The binder covers a mostly helical surface of a DUF222 domain-containing protein from Nocardiaceae, where charged side chains surround a strip of leucines, valines and a tyrosine. Every structure and binding effect here is computed, with nothing measured.

Target sequence: MTVYSTDLTGLLATIKDTLGHRVAPALTDGTARQELAAVLEQLDNLTQRIAWDQAALAQTCERTEALATRLGLAPAGDVHAGVDALRARRRDVSDVLRAAYRDGAPRAGLVESVLEFSETDVAEQISVGLRAGLPI

Starting binder: SKFEKLKEEAKERLEEIKEFLEKSGLEKDPRISLQYDYLKGATKYPSNEEEAQDVLNELEEFFSLAKHLS

Predicted structure:
Amino acid sequence: MTVYSTDLTGLLATIKDTLGHRVAPALTDGTARQELAAVLEQLDNLTQRIAWDQAALAQTCERTEALATRLGLAPAGDVHAGVDALRARRRDVSDVLRAAYRDGAPRAGLVESVLEFSETDVAEQISVGLRAGLPI
Amino acid sequence: SKFEKLKEEAKERLEEIKEFLEKSGLEKDPRISLQYDYLKGATKYPSNEEEAQDVLNELEEFFSLAKHLS
């Protein structure tokens, strides 16, 4: 089970808010203000790219819950409760998988389900990073 | 610190996994090599103790899966 990245939209909104409301008013140098305005425009462009990450997050939440169900975990109350909830859910799944591997040879059907999940999950996480243009 | 200890443990685990994949030939399977490359990247950048523990747990999970496949 891979580590899921932090919610980029939330991080960018926090950064834009701090720069726009706390840093920009404190700058007196005209060149520095112009450079900061350019940075804010770049953050807006990144925010638009992250809309695709929102759809990817929703799909990742659904696939994670499907695997949790296959493993017999109780259903999550809210599958789409954000990145922190997704990370916590993935830890639950990972704990079950690690216990299954330690207790004996897991069934071939379980192993194939995990391989399919992991292949899709890694490919999507790599693809989201490339489409978002991060990290530079 | 616990954070630094976990990061070092993850690096050591990653090297053990690399050696195992090479010995077993699993590094030639694109599904395995893709996941290994992702975990190699994830091992470099945990920001806190919780993330470092998550990375280490994922390395252990992956290693167990790879052993089962070999």
């Amino acid at each position: 089970m891979t580590v899921y990245s932090t919610d980029l939209t939330g991080l960018l909104a926090t950064i834009k808010d701090t720069l726009g409301h706390r840093v920009a008013p404190a700058l007196t140098d005209g060149t520095a203000r112009q450079e900061l305005a350019a940075v804010l425009e770049q953050l807006d462009n990144l925010t638009q790219r992250i809309a695709w990450d929102q759809a990817a997050l929703a799909q990742t939440c659904e696939r994670t819950e499907a695997l949790a169900t296959r493993l017999g975990l109780a259903p999550a109350g809210d599958v789409h409760a954000g990145v922190d909830a997704l990370r916590a859910r993935r830890r639950d799944v990972s704990d079950v998988l690690r216990a299954a591997y330690r207790d004996g040879a897991p069934r071939a059907g379980l192993v194939e389900s995990v391989l399919e999940f992991s292949e899709t999950d890694v490919a999507e996480q790599i693809s989201v990073g490339l489409r978002a243009g991060l990290p530079i | 610190s616990k954070f630094e200890k976990l990061k070092e443990e993850a690096k050591e685990r990653l090297e053990e996994i690399k050696e195992f994949l090479e010995k077993s030939g699993l590094e030639k399977d694109p599904r395995i090599s893709l996941q290994y490359d992702y975990l190699k990247g994830a091992t470099k950048y945990p920001s806190n103790e919780e993330e470092a523990q998550d990375v280490l747990n994922e390395l252990e999970e992956f290693f167990s899966l790879a052993k089962h496949l070999s």

The binder meets the target with its second helix (around positions 31–38) and its third (around 50–69). Each variant carries substitutions in the template, the best binder so far, and is compared with it.

## Positions 50 and 61

Q: Consider E50->H + E61->R. Does it raise, lower, or preserve predicted binding?

A: It roughly preserves it, and the template stays. H50 gives up a salt bridge to target R91, while R61 loses a hydrogen bond to target S94 and nears the like-charged R90. The binder shifts and Q35 hydrogen-bonds to target S118, perhaps compensating.

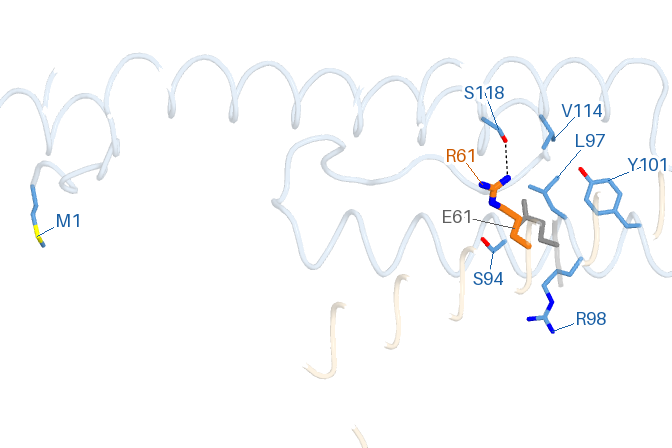
E61->R near target S94, L97 and R98, with the old side chain gray, the new one orange and target residues blue. Each close-up shows one of several predicted models, with close polar atoms joined by dashes; a bond that most other predictions lack is treated as absent in the text.

## Positions 15 and 35

Q: What would you expect E15->K + Q35->R to do to binding?

A: Probably strengthen it, so this becomes the template. Q35 only grazes the target, whereas the longer arginine reaches its S118 and forms a hydrogen bond. Position 15 has no lasting contact either way, making R35 the likelier, though unproven, cause.

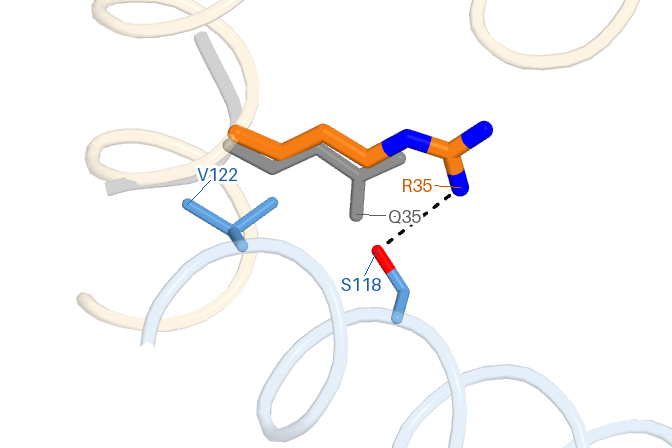
Q35->R with target S118 and V122.

## Positions 31 and 60

Q: Suppose R31->T + E60->Y were present. Would the binder be poorer?

A: Yes, far poorer in the prediction, with no reliable placement. In the template, R31 pairs with target E112 and rests on L115, while E60 lies against target R98. Short, neutral threonine probably cannot do arginine's job, and tyrosine removes a complementary charge.

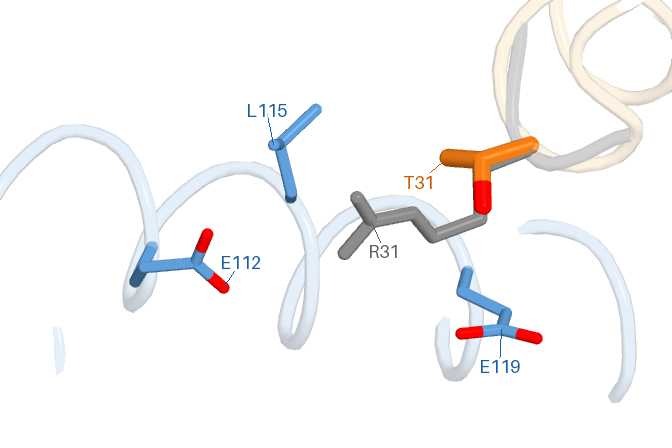
R31->T, laid onto the template's pose, with target E112, L115 and E119.

## Positions 61 and 68

Q: Does E61->D + H68->Q raise, lower, or preserve predicted binding?

A: It lowers it, leaving the docking uncertain. E61 hydrogen-bonds to target S94 and lies along L97 and R98, where aspartate may fall short. Glutamine also removes the ring that H68 sets against target Y101 and P106.

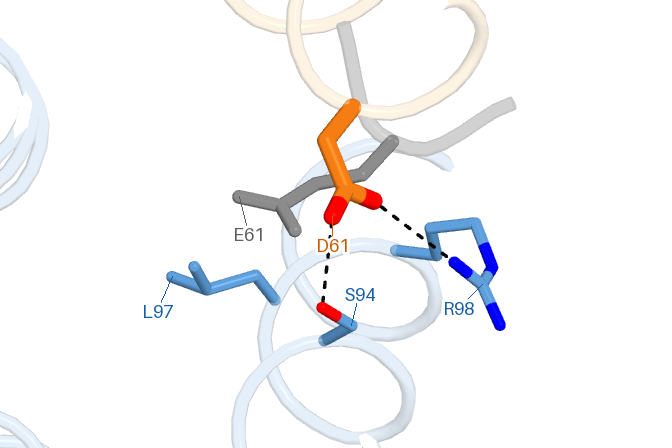
E61->D with target S94, L97 and R98.

## Positions 61 and 69

Q: What might E61->D + L69->S do to binding?

A: Probably weaken it, again without a dependable pose. L69 only brushes target V111 in this template. Suspicion falls on the shortened acid shared with the previous variant, although it is never tested alone.

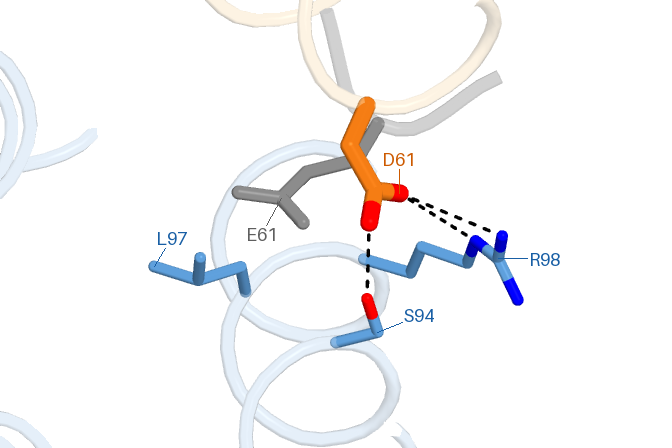
E61->D beside target S94, L97 and R98.

## Position 64

Q: Would S64->G make a poorer binder?

A: No, a better one by prediction, and the new template. Serine sits against target Y101, which glycine hardly touches, and binder N57 now meets target R98. Removing the side chain may let the helix settle more comfortably beside the tyrosine.

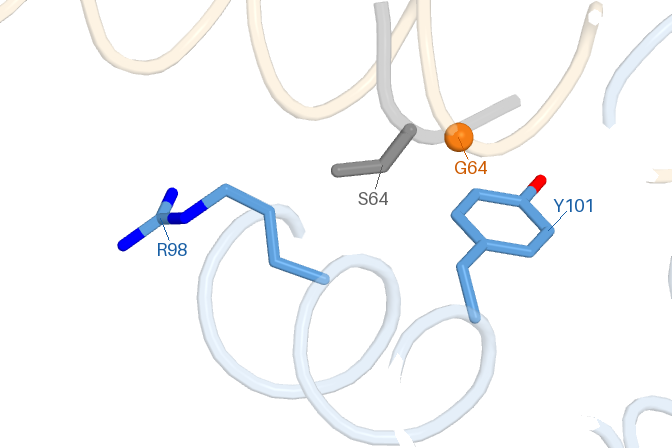
S64->G with target R98 and Y101.

## Positions 31, 54 and 69

Q: Consider R31->W + D54->E + L69->M. Where does predicted binding go?

A: Far down, with no trustworthy pose. Tryptophan cannot replace the salt bridge to target E112. The other substitutions are milder, but could disturb D54's pairing with target R91 and L69's fit against target L115.

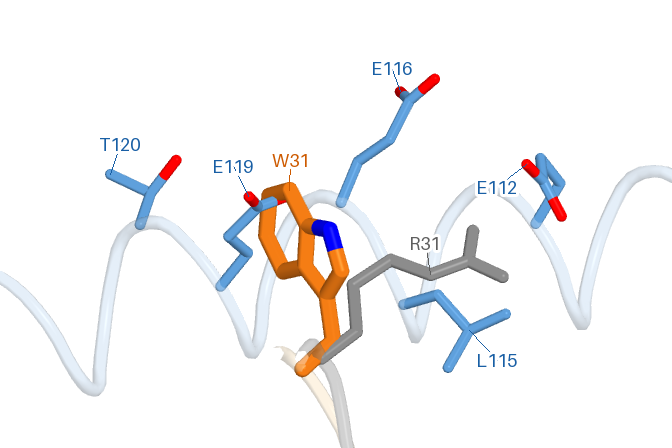
R31->W, laid onto the template's pose, with target E112, L115, E116 and E119.

## Positions 34 and 38

Q: What would you expect from L34->Q + Y38->M?

A: Probably little change in binding, so the template stays. Methionine covers target V122 and Q125 as tyrosine does, suggesting that a ring is unnecessary. Position 34 only skims V122 either way.

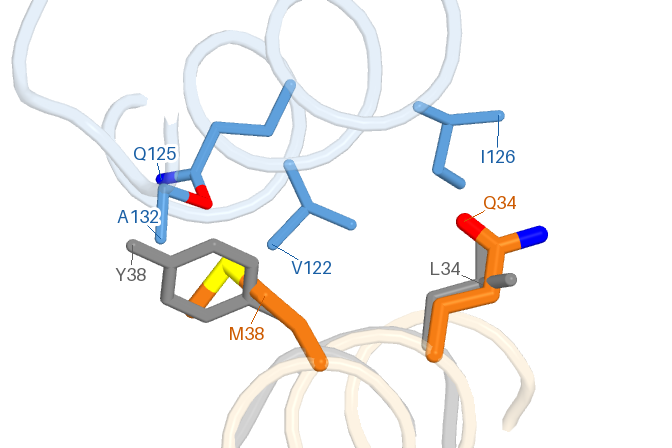
L34->Q + Y38->M with target V122, Q125 and I126.

## Positions 31 and 54

Q: Suppose R31->L + D54->N were present. Would binding suffer?

A: Yes, greatly, in the prediction, and no clear pose emerges. Both substitutions remove a charge, so the salt bridges to target E112 and R91 cannot form. Either loss could be responsible.

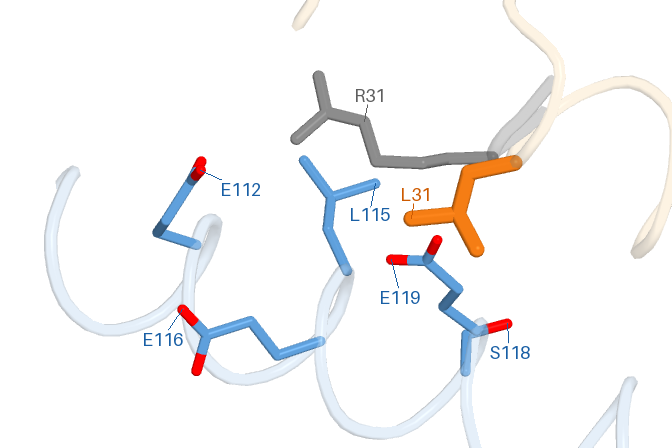
R31->L, laid onto the template's pose, with target E112, L115 and E119.

## Positions 32 and 61

Q: Does I32->L + E61->K raise, lower, or preserve predicted binding?

A: It lowers it sharply, and placement is unreliable. I32 scarcely reaches target L115, while lysine replaces the partner of target S94 with a positive charge near R98. Repulsion is an incomplete explanation, since the earlier R61 variant holds level.

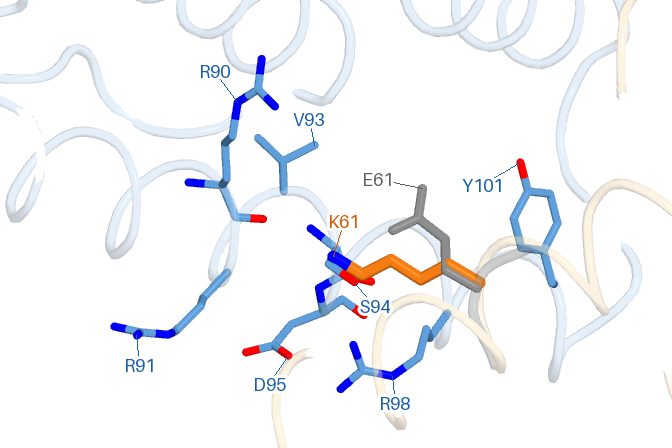
E61->K, laid onto the template's pose, with target R90, R91, S94 and R98.

## Positions 54, 61 and 64

Q: What might D54->G + E61->H + G64->L do to binding?

A: Probably weaken it greatly, with no convincing pose. The acids facing target R91 and S94 both disappear, and leucine adds bulk beside target Y101. Their effects cannot be separated.

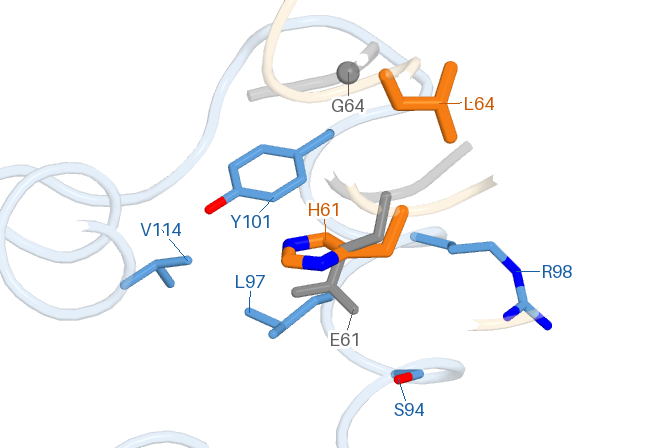
E61->H + G64->L with target S94, L97, R98 and Y101.

## Positions 60 and 61

Q: Would E60->Q + E61->G make a poorer binder?

A: Yes, a much poorer one as modelled. Position 60 just grazes target R98 before and after. Glycine loses the hydrogen bond to target S94 and the snug fit along L97 and R98, probably the main cost.

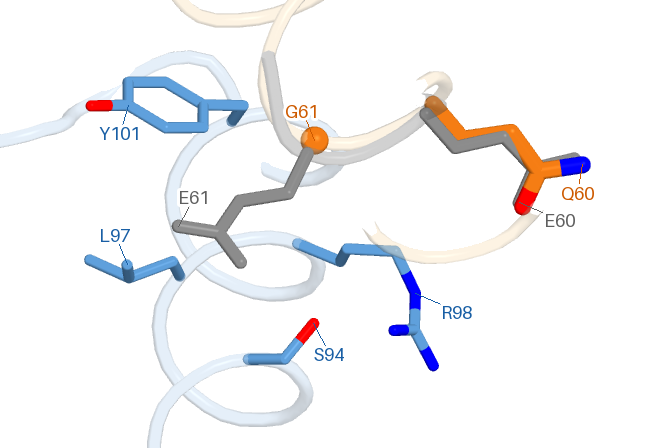
E60->Q + E61->G with target S94, L97, R98 and Y101.

## Positions 34 and 38 again

Q: Consider L34->N + Y38->L. How does predicted binding respond?

A: It rises, and this becomes the template. Leucine keeps the contacts with target V122 and Q125, and N34 remains marginal. The unchanged contacts do not explain the gain.

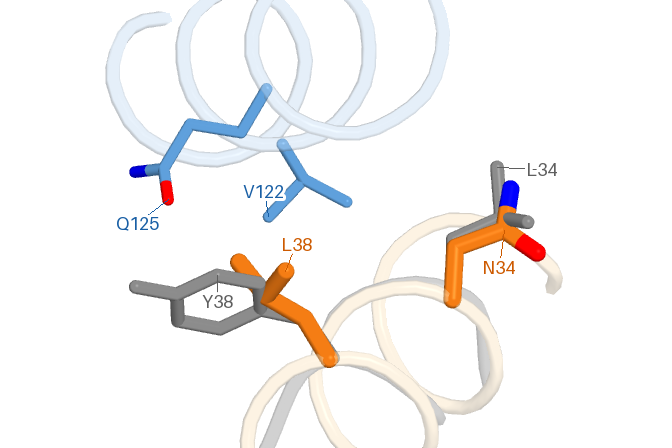
L34->N + Y38->L with target V122 and Q125.

## Positions 38, 60 and 61

Q: What would you expect from L38->P + E60->Q + E61->Q?

A: Probably much weaker binding, with the docking unresolved. Proline may distort the helix facing target V122 and Q125, while the glutamines remove negative charge near target R98.

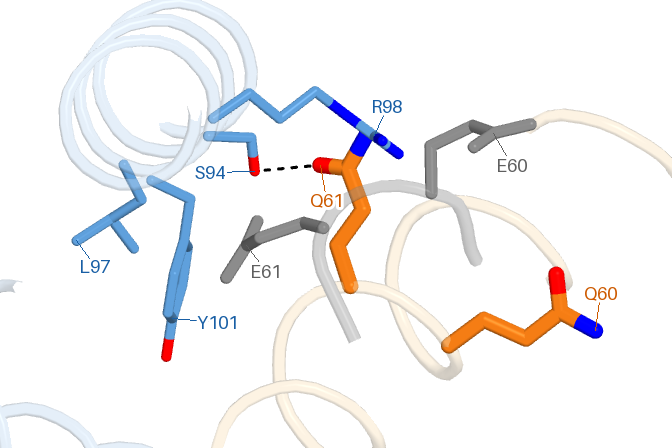
E60->Q + E61->Q with target S94, L97, R98 and Y101.

## Positions 35, 50 and 65

Q: Suppose R35->K + E50->D + L65->M were present. Would the binder be poorer?

A: No, it is predicted to improve, and all three substitutions carry forward. Flexible methionine extends leucine's contact with target Y101 to V114 and L115, and binder H68 gains a hydrogen bond to Y101's backbone. This plausibly outweighs D50 losing the salt bridge to target R91. K35 rests on target V122, as arginine does.

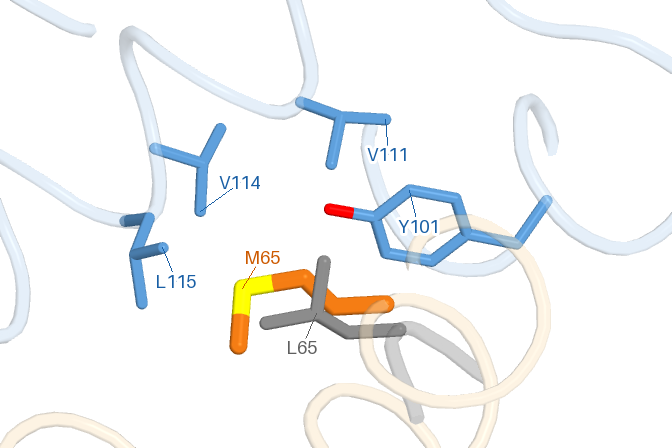
L65->M with target Y101, V111, V114 and L115.

## Positions 32, 68 and 69

Q: Does I32->G + H68->N + L69->Q raise, lower, or preserve predicted binding?

A: It lowers it steeply, and the binder shifts. N68 loses the backbone hydrogen bond to target Y101, polar Q69 hardly reaches the hydrophobic V111 and L115, and G32 loses a faint contact. Each may contribute.

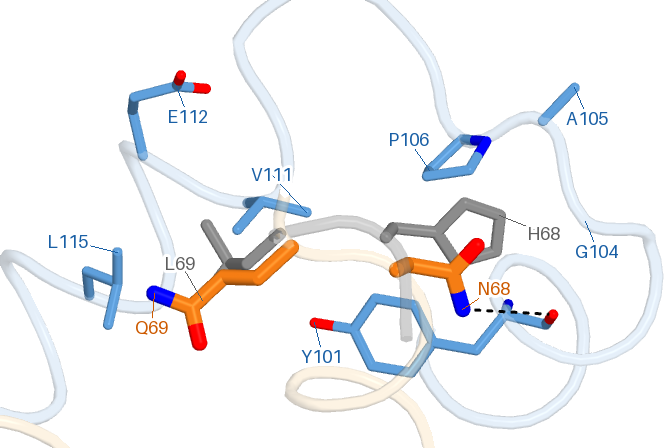
H68->N + L69->Q with target Y101, P106, V111 and L115.

## Position 64 again

Q: What might G64->A do to binding?

A: Probably weaken it greatly. The added methyl group presses on target Y101, while binder H68 loses its hydrogen bond, N57 leaves target R98 and L69 leaves target L115. Despite a new salt bridge from binder D54 to target R87, the methyl seems to wedge the helix away.

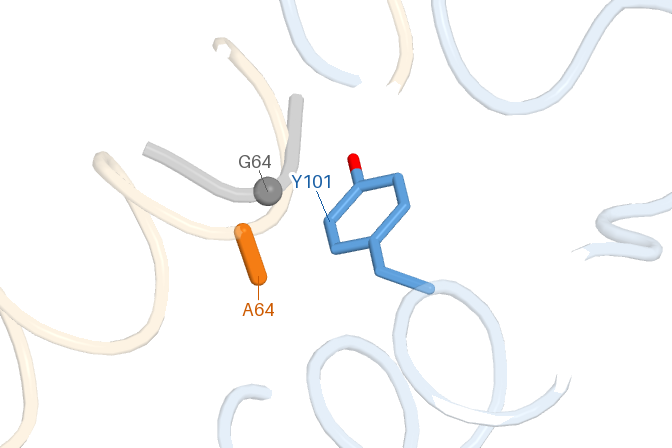
G64->A with target Y101.

## Positions 31 and 54 again

Q: Would R31->K + D54->I make a poorer binder?

A: Yes, far poorer by prediction. Lysine keeps arginine's charge and its contacts with target L115 and E119. Isoleucine cannot form the salt bridge to target R91, making it the likelier cause.

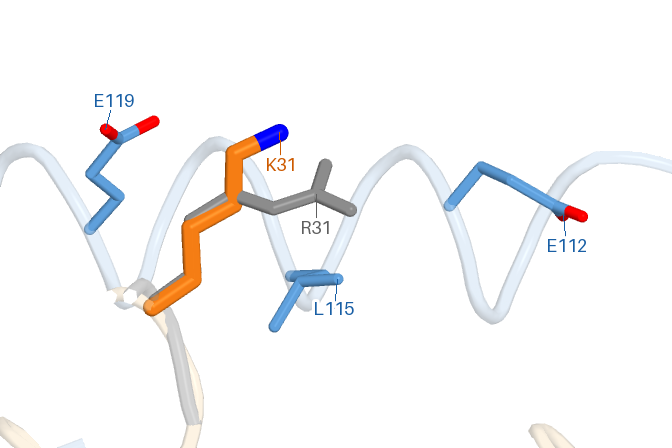
R31->K with target E112, L115 and E119.

## What the predictions favor

The best design combines E15->K + L34->N + Q35->K + Y38->L + E50->D + S64->G + L65->M. It is predicted to bind far better than the start, with a confidently modelled interface.

Final binder: SKFEKLKEEAKERLKEIKEFLEKSGLEKDPRISNKYDLLKGATKYPSNEDEAQDVLNELEEFFGMAKHLS

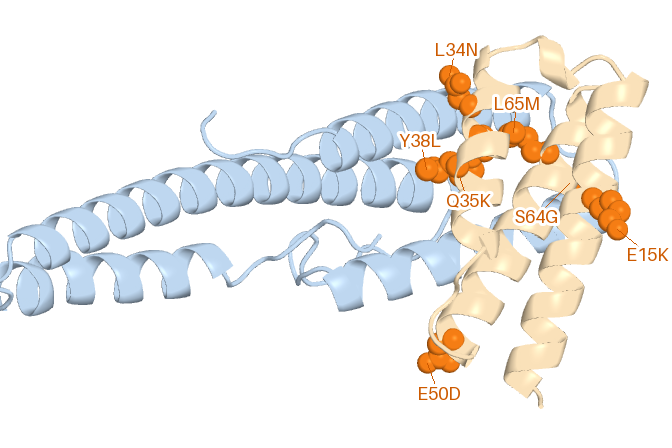
The final complex, with the target pale blue, the binder pale orange and side chains that differ from the start as orange spheres.

On the binder's third helix, the predictions favor acids toward the target's arginines: D54 pairs with R91, and E61 reaches S94 while lying along L97 and R98. Beside target Y101, they favor glycine at 64 to leave room and histidine at 68 to bond with its backbone. Hydrophobic M65 and L69 together cover target V111, V114 and L115.

On the second helix, they favor long, positive R31 by target L115 and E119, with K35 and L38 against target V122. Position 34 accepts polar side chains, and the salt bridge from position 50 appears dispensable.

Avoid adding a side chain at 64, the clearest lesson from single substitutions. On the less direct evidence of combined ones, also avoid removing the charge at 31 or 54, shortening 61, or making 69 polar.